Engineer: The target is chorismate mutase, an enzyme of aromatic amino acid biosynthesis, and the binder is a nanobody.

Target sequence: MPVRGIRGATTVACDQQQDVLASTSELLEQMQRVNSFALPEIAAVLFTATSDIHSVFPARAARNMGWGQVPLLCFQEVETEGALPLCIRILILWNTDLNQDQIKHVYLHGAEILRPDLISE

Starting nanobody: EVQLQASGGGLVQAGGSLRLSCAASGSFVALIYMAWYRQSPGKERELVAKSFGRYTKYADSVKGRFTISNDAAKNTVDLQMNSLKPEDTAVYYCNARYLGDYGGLFSLGDVWGQGTQVTVSS

Here is the predicted structure of the unmutated complex.
Amino acid sequence: MPVRGIRGATTVACDQQQDVLASTSELLEQMQRVNSFALPEIAAVLFTATSDIHSVFPARAARNMGWGQVPLLCFQEVETEGALPLCIRILILWNTDLNQDQIKHVYLHGAEILRPDLISE
Amino acid sequence: EVQLQASGGGLVQAGGSLRLSCAASGSFVALIYMAWYRQSPGKERELVAKSFGRYTKYADSVKGRFTISNDAAKNTVDLQMNSLKPEDTAVYYCNARYLGDYGGLFSLGDVWGQGTQVTVSS
């Protein structure tokens, strides 16, 4: 059974714990809904946050949603000129027999500009 | 539970202006966004404008004429509608997406307000 990557991104309204948790929860929920994965199939979830987000670890949202047995790790996003502010990205590593081109990636709110392809439509 | 209260609809002549307002109340961890939708007779409900922090999204048909604004302290979102046209006639609905806490478990919610009629006469 191969491992496939699910990409997700969203923006946060402001750097407050409740807003970071809410936007991260929304993104996780939608990534699960459109791919229909079960938590035991997930190898890991990796989070990045831009440097303007420091009120809470985004991974806390996954724990609060009942993903406590899923391996989680948070990183700071690489700072680049012109990068989208207040942005959270998620990479989910999923054990599945699906091909990578069958994986549905999710981009929400301000992060809709990060959609890598119009082919994921 | 979250409730939305909308106000500000009515009758106006073409070229006129109206301002809609929507307030969220109730128990939630956070609002994610608030939005305005509209529905004309015989058509599907369509997004008019959405407010998410510093990001806004508008339907193409209203860009430059409508402005959405929010007040996070009051949990309100307003829609300023200028240069109104007869085709803007519809029932306008406020919508919010929020994070709730149900016995220590986070869950997403989605709520709609009552519609308010906007009628633009020629």

Where is the site?

Analyst: It covers the target's helical residues from Q18 to E29 and around N64, plus a patch including T11, L84, H109 and E112. Numbering is sequential along each chain, with no antibody scheme. All structures and binding effects here are predictions from modelled interfaces, not measurements.

Engineer: The first mutant is G to F at position 53, in CDR2, where glycine grazes target A13. What happens?

Analyst: Computed binding goes down sharply, and no reliable pose emerges. The ring may not fit, or the loop may need glycine's flexibility. The start remains the running best.

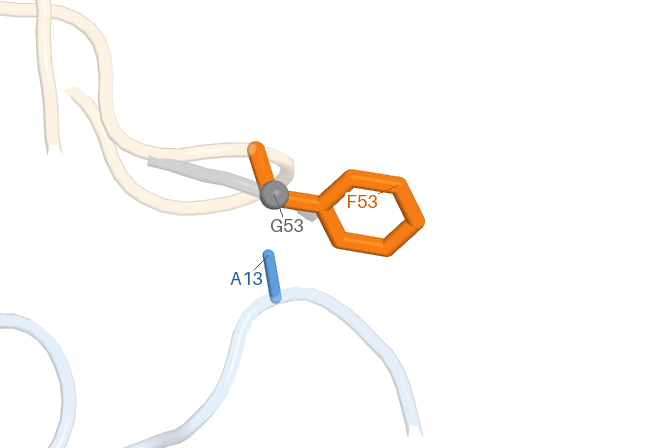
G to F at position 53 beside target A13, with the old residue gray, the new one orange and the target blue. Dashes in these pictures mark polar contacts in a single prediction; the discussion ignores those that don't recur across predictions.

Engineer: What about Y to Q at position 55 with L to H at position 108? In CDR2, Y55 lies against target T11, L84 and G110; in CDR3, L108 rests on target S25, E26 and E29.

Analyst: The pair ranks far worse and cannot be placed with confidence. Lost nonpolar packing is plausible, but this mutant cannot separate the two changes.

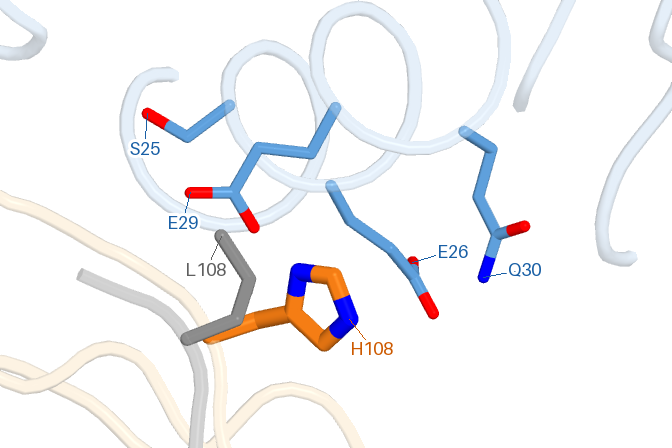
L to H at position 108, with target S25, E26 and E29.

Engineer: And F to Y at position 106? This CDR3 ring touches target L21 and N64, and its backbone hydrogen bonds to that of N64.

Analyst: It is predicted to be neutral and is not kept. Tyrosine loses L21 but preserves both N64 interactions, which may be enough.

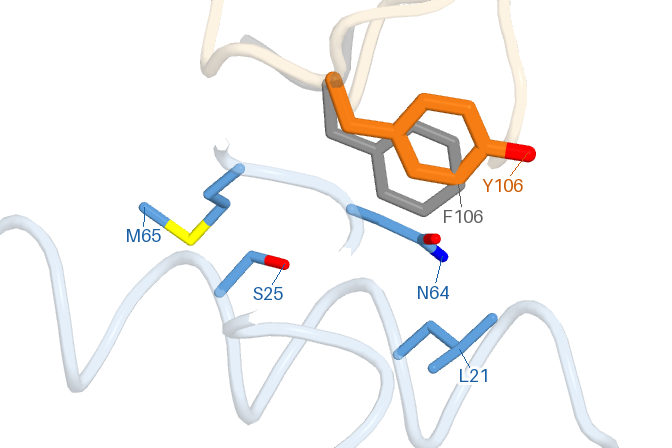
F to Y at position 106, with target L21 and N64.

Engineer: In CDR2, F52 contacts target T11, V12 and H109. How does F to G at position 52 fare?

Analyst: The modelled interaction gets weaker. Glycine holds no lasting contact, and binder K57 loses its salt bridge to target E112. New contacts, from binder Y55 to target E112 and binder L99 to target L21, apparently fail to compensate.

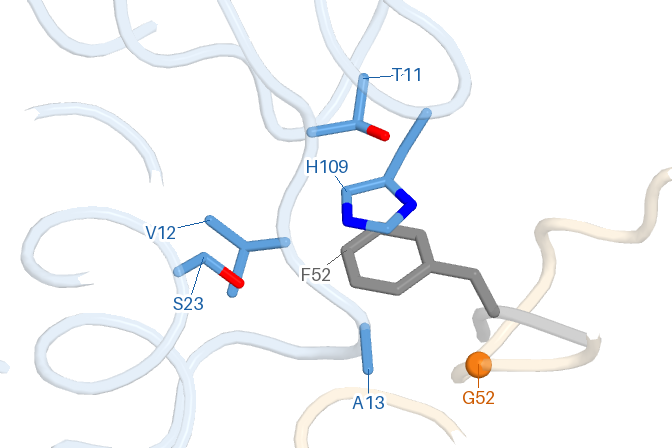
F to G at position 52, with target T11, V12 and H109.

Engineer: Take Y to I at position 55, replacing the ring against target T11, L84 and G110.

Analyst: Computed binding is about level, so tyrosine stays. Isoleucine only brushes T11 and G110, while binder L99 gains target L21. The ring's packing therefore seems dispensable.

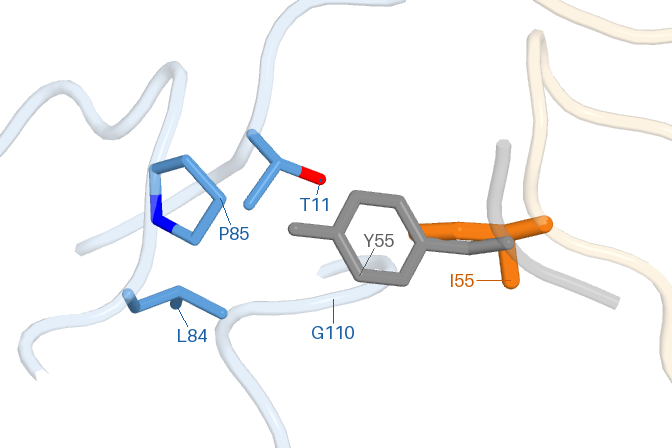
Y to I at position 55, with target T11, L84 and G110.

Engineer: What of L to N at position 108, where leucine lies along target S25, E26 and E29?

Analyst: That is predicted to destabilize the complex greatly, leaving no dependable pose. Asparagine is similar in size but polar, so this stretch of helix probably favors a nonpolar partner.

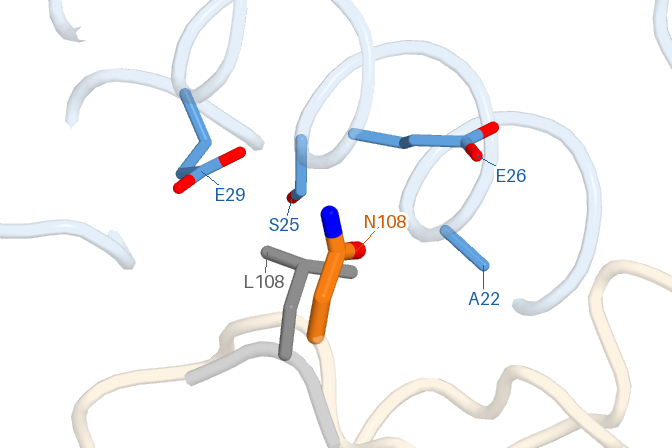
L to N at position 108, overlaid on the earlier pose, with target S25, E26 and E29.

Engineer: That leucine touches two target glutamates, E26 and E29. How about L to K at position 108?

Analyst: It ranks far worse, with no trustworthy placement. Nearby acids do not guarantee a useful salt bridge. Leucine likely covers their carbon stems, and binder R97 already pairs with both charges.

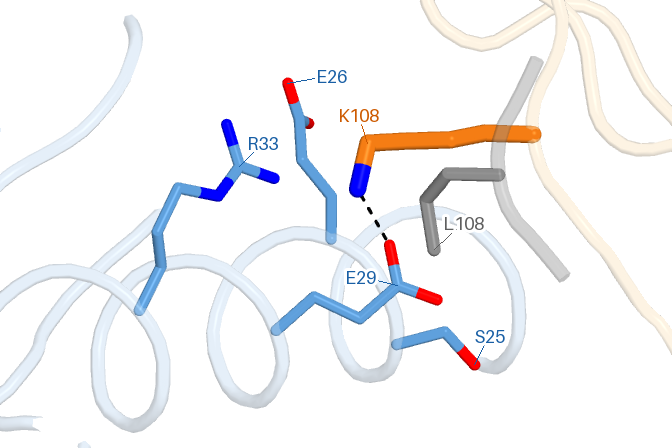
L to K at position 108, with target E26, E29 and R33.

Engineer: Next is Y to S at position 33 with F to L at position 106. Y33, in CDR1, touches target H109, while F106 meets target L21 and N64.

Analyst: Together they are predicted to be deleterious. Serine scarcely reaches H109, and leucine touches N64 without the backbone bond or L21 contact. Binder L105 also loses target M65, though binder L99 gains L21. Removing either ring could be responsible.

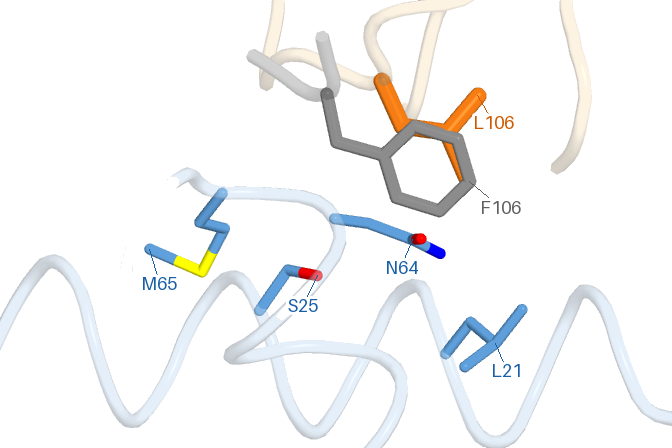
F to L at position 106, with target L21, N64 and M65.

Engineer: And L to Y at position 31, a CDR1 residue that skims target D19?

Analyst: Computed binding goes down. Tyrosine only skims target D19 and A22; binder L99 gains target L21, and binder K57 loses its bridge to target E112. The local contacts do not explain the drop.

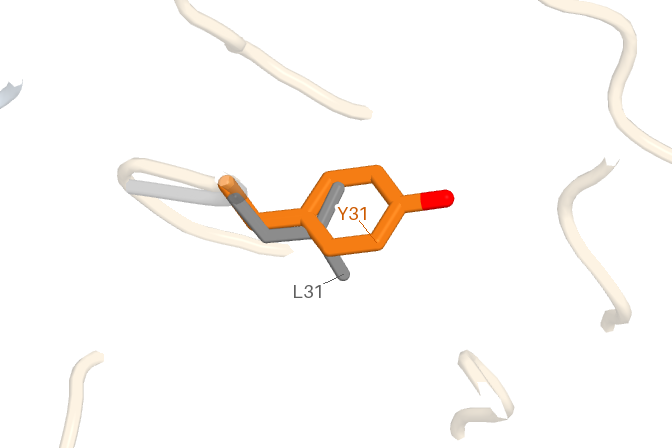
L to Y at position 31, with no target residue close enough to draw.

Engineer: What does F to D at position 52 do, replacing the ring on target T11, V12 and H109?

Analyst: It is predicted to stabilize the complex and becomes the running best. Aspartate keeps H109 and hydrogen bonds to it. Binder R54 now bonds to the backbone of target V12 and lies against target A13 and L86. These gains, absent with glycine, may outweigh losing binder K57's salt bridge.

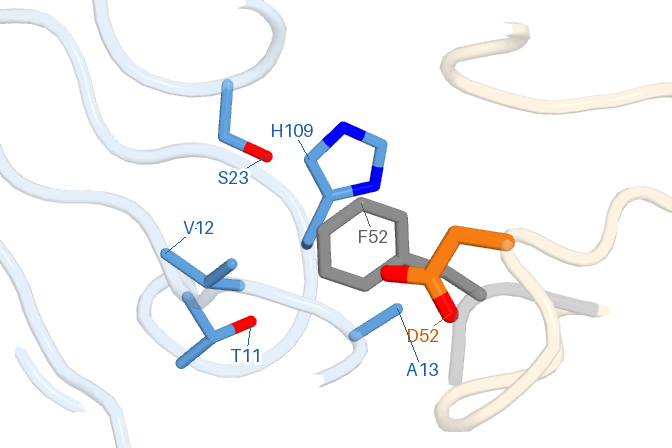
F to D at position 52, with target T11, V12 and H109.

Engineer: On that design, consider I to P at position 32. This CDR1 isoleucine sits against target A22 and E26.

Analyst: The modelled interaction gets much weaker, and the pose is uncertain. Proline may distort the loop as well as remove isoleucine's packing.

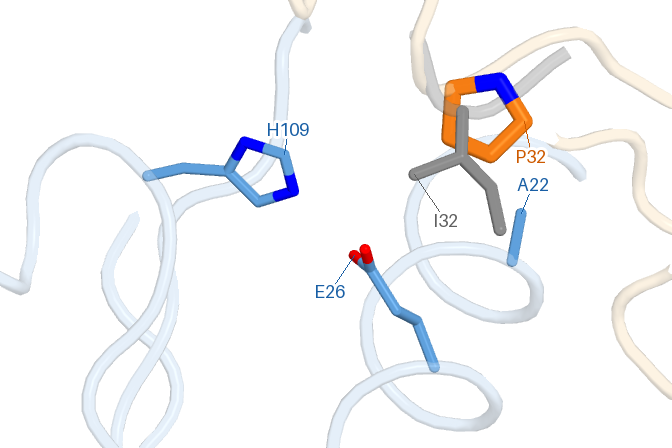
I to P at position 32, overlaid on the earlier pose, with target A22 and E26.

Engineer: How about Y to S at position 102, a CDR3 residue with no persistent target contact?

Analyst: This mutant ranks better and is carried forward with D52. Serine makes no stable contact either, but binder F106 gains target M65, and binder R97 is no longer near the like charge of target R33. The benefit may be indirect, through loop rearrangement.

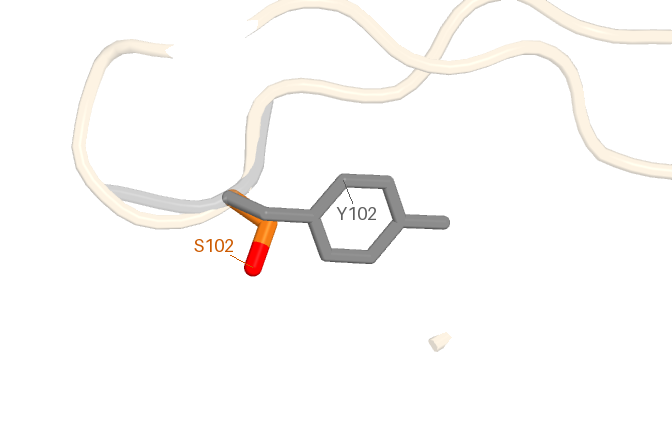
Y to S at position 102, with no target residue close enough to draw.

Engineer: With S102 in place, what comes of I to P at position 32, again replacing the contact with target A22 and E26?

Analyst: It is predicted to be strongly deleterious, with no convincing pose. The CDR3 change apparently does nothing to make proline tolerable in CDR1.

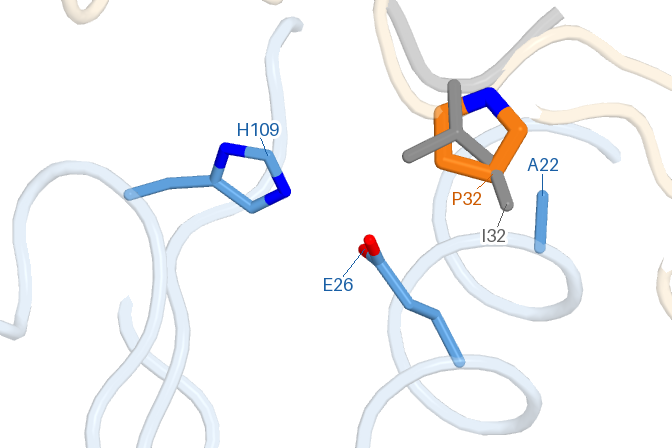
I to P at position 32, with target A22, E26 and H109.

Engineer: Now L to V at position 99 with F to Y at position 106, both in CDR3. Here L99 touches target L21, A22 and S25, and F106 touches target L21, A61, N64 and M65.

Analyst: Computed binding goes down steeply. Valine retains only A22, and tyrosine only N64, backbone bond included. Binder D52 also loses its hydrogen bond, and binder L105 its packing. Tyrosine alone is neutral in the starting design, which suggests valine or the combination is at fault, although the background differs.

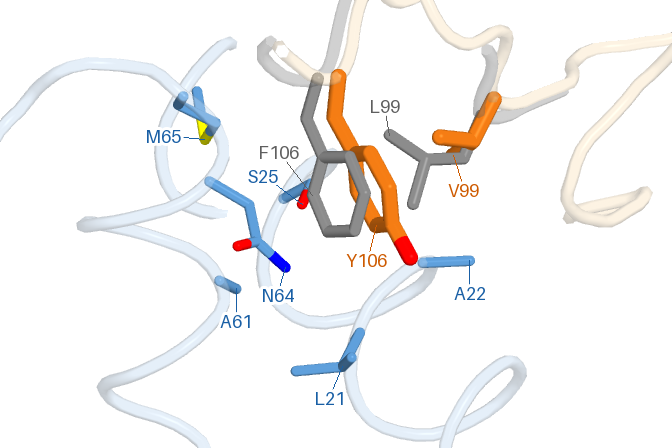
L to V at position 99 and F to Y at position 106, with target L21, A22 and N64.

Engineer: And L to P at position 105, where the CDR3 leucine leans on target M65?

Analyst: That ranks worse. Proline hardly reaches target N64 and M65, binder R97 is back near target R33, and binder V29 loses target Q18. Binder D52's hydrogen bond to target H109 goes too. Such scattered effects suggest a shift in how the nanobody sits.

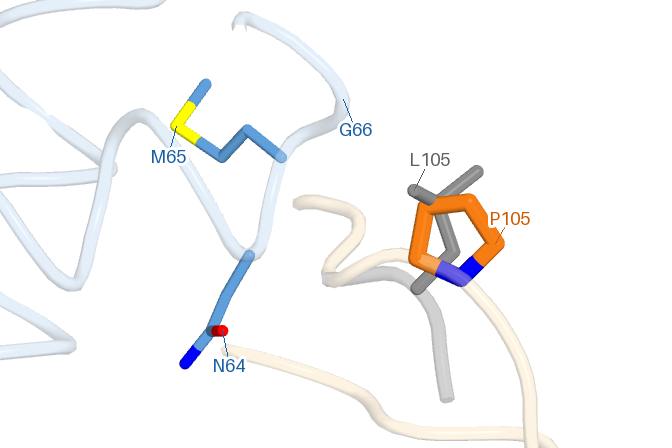
L to P at position 105, with target N64, M65 and G66.

Engineer: What about V to L at position 29 with D to H at position 52? V29, in CDR1, touches target Q18, and D52 contacts and hydrogen bonds to target H109.

Analyst: The modelled interaction gets stronger, and both changes are kept. Leucine only grazes Q18. Histidine fits against target T11, V12 and H109, hydrogen bonding to T11's side chain and backbone. Binder Y55 regains target L84 and binder K57 regains target E112, while binder R54's contacts disappear. Histidine plausibly helps by combining a ring with polar atoms, but neither change is tested alone.

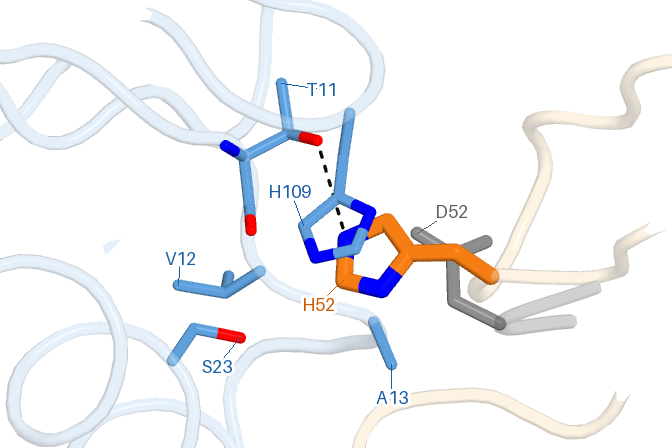
D to H at position 52, with target T11, V12 and H109.

Engineer: Consider I to E at position 32 with Y to F at position 33. I32 rests on target A22 and E26, and Y33 on target H109.

Analyst: The pair is predicted to destabilize the complex severely, and no pose is reliable. Placing glutamate beside E26 could cause repulsion, though the missing tyrosine hydroxyl may also matter.

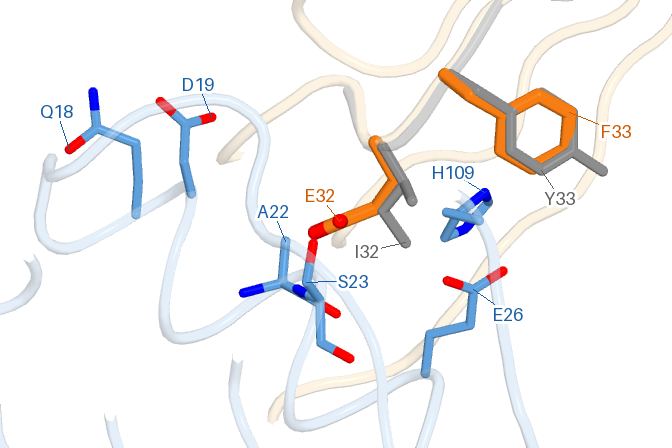
I to E at position 32 and Y to F at position 33, overlaid on the earlier pose, with target A22, E26 and H109.

Engineer: Which design is best overall?

Analyst: The one carrying L29, H52 and S102. It ranks far better than the start, and its interface is confidently predicted.

Final nanobody: EVQLQASGGGLVQAGGSLRLSCAASGSFLALIYMAWYRQSPGKERELVAKSHGRYTKYADSVKGRFTISNDAAKNTVDLQMNSLKPEDTAVYYCNARYLGDSGGLFSLGDVWGQGTQVTVSS

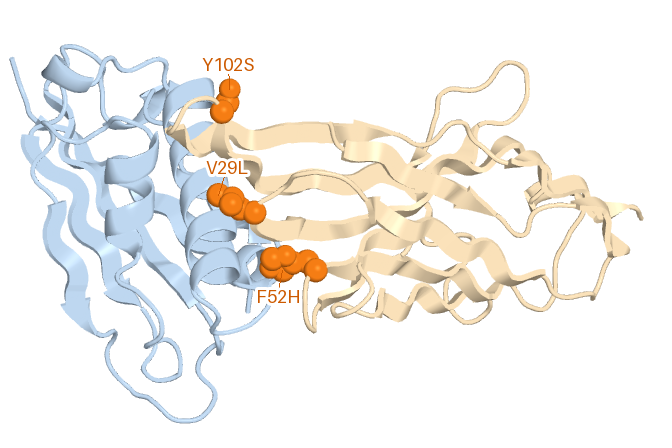
The final complex, with the target pale blue, the binder pale orange and side chains that differ from the start as orange spheres.

Engineer: So what does this target want from a binder?

Analyst: The predictions favor nonpolar side chains against its helices: binder I32 on target A22 and E26, L99 on target L21 and A22, and L108 along target S25, E26 and E29. They also favor leucine over proline at binder position 105, and the best design keeps an aromatic residue at 106, backbone bonded to target N64.

At the patch around target T11 and H109, the favored designs have a hydrogen-bonding residue at binder position 52, histidine in the best, flanked by Y33 and the more replaceable Y55. Binder K57 and R97 add salt bridges to target E112 and E29 respectively. Away from direct contact, serine is preferred to tyrosine at binder position 102.

In the binder, the predictions argue against polar or charged residues at 108, proline at 32, a bulky ring at 53, tyrosine at 31 and glycine at 52. With less certainty, because they come from paired changes, they also discourage an acid at 32 and a shorter side chain at 99.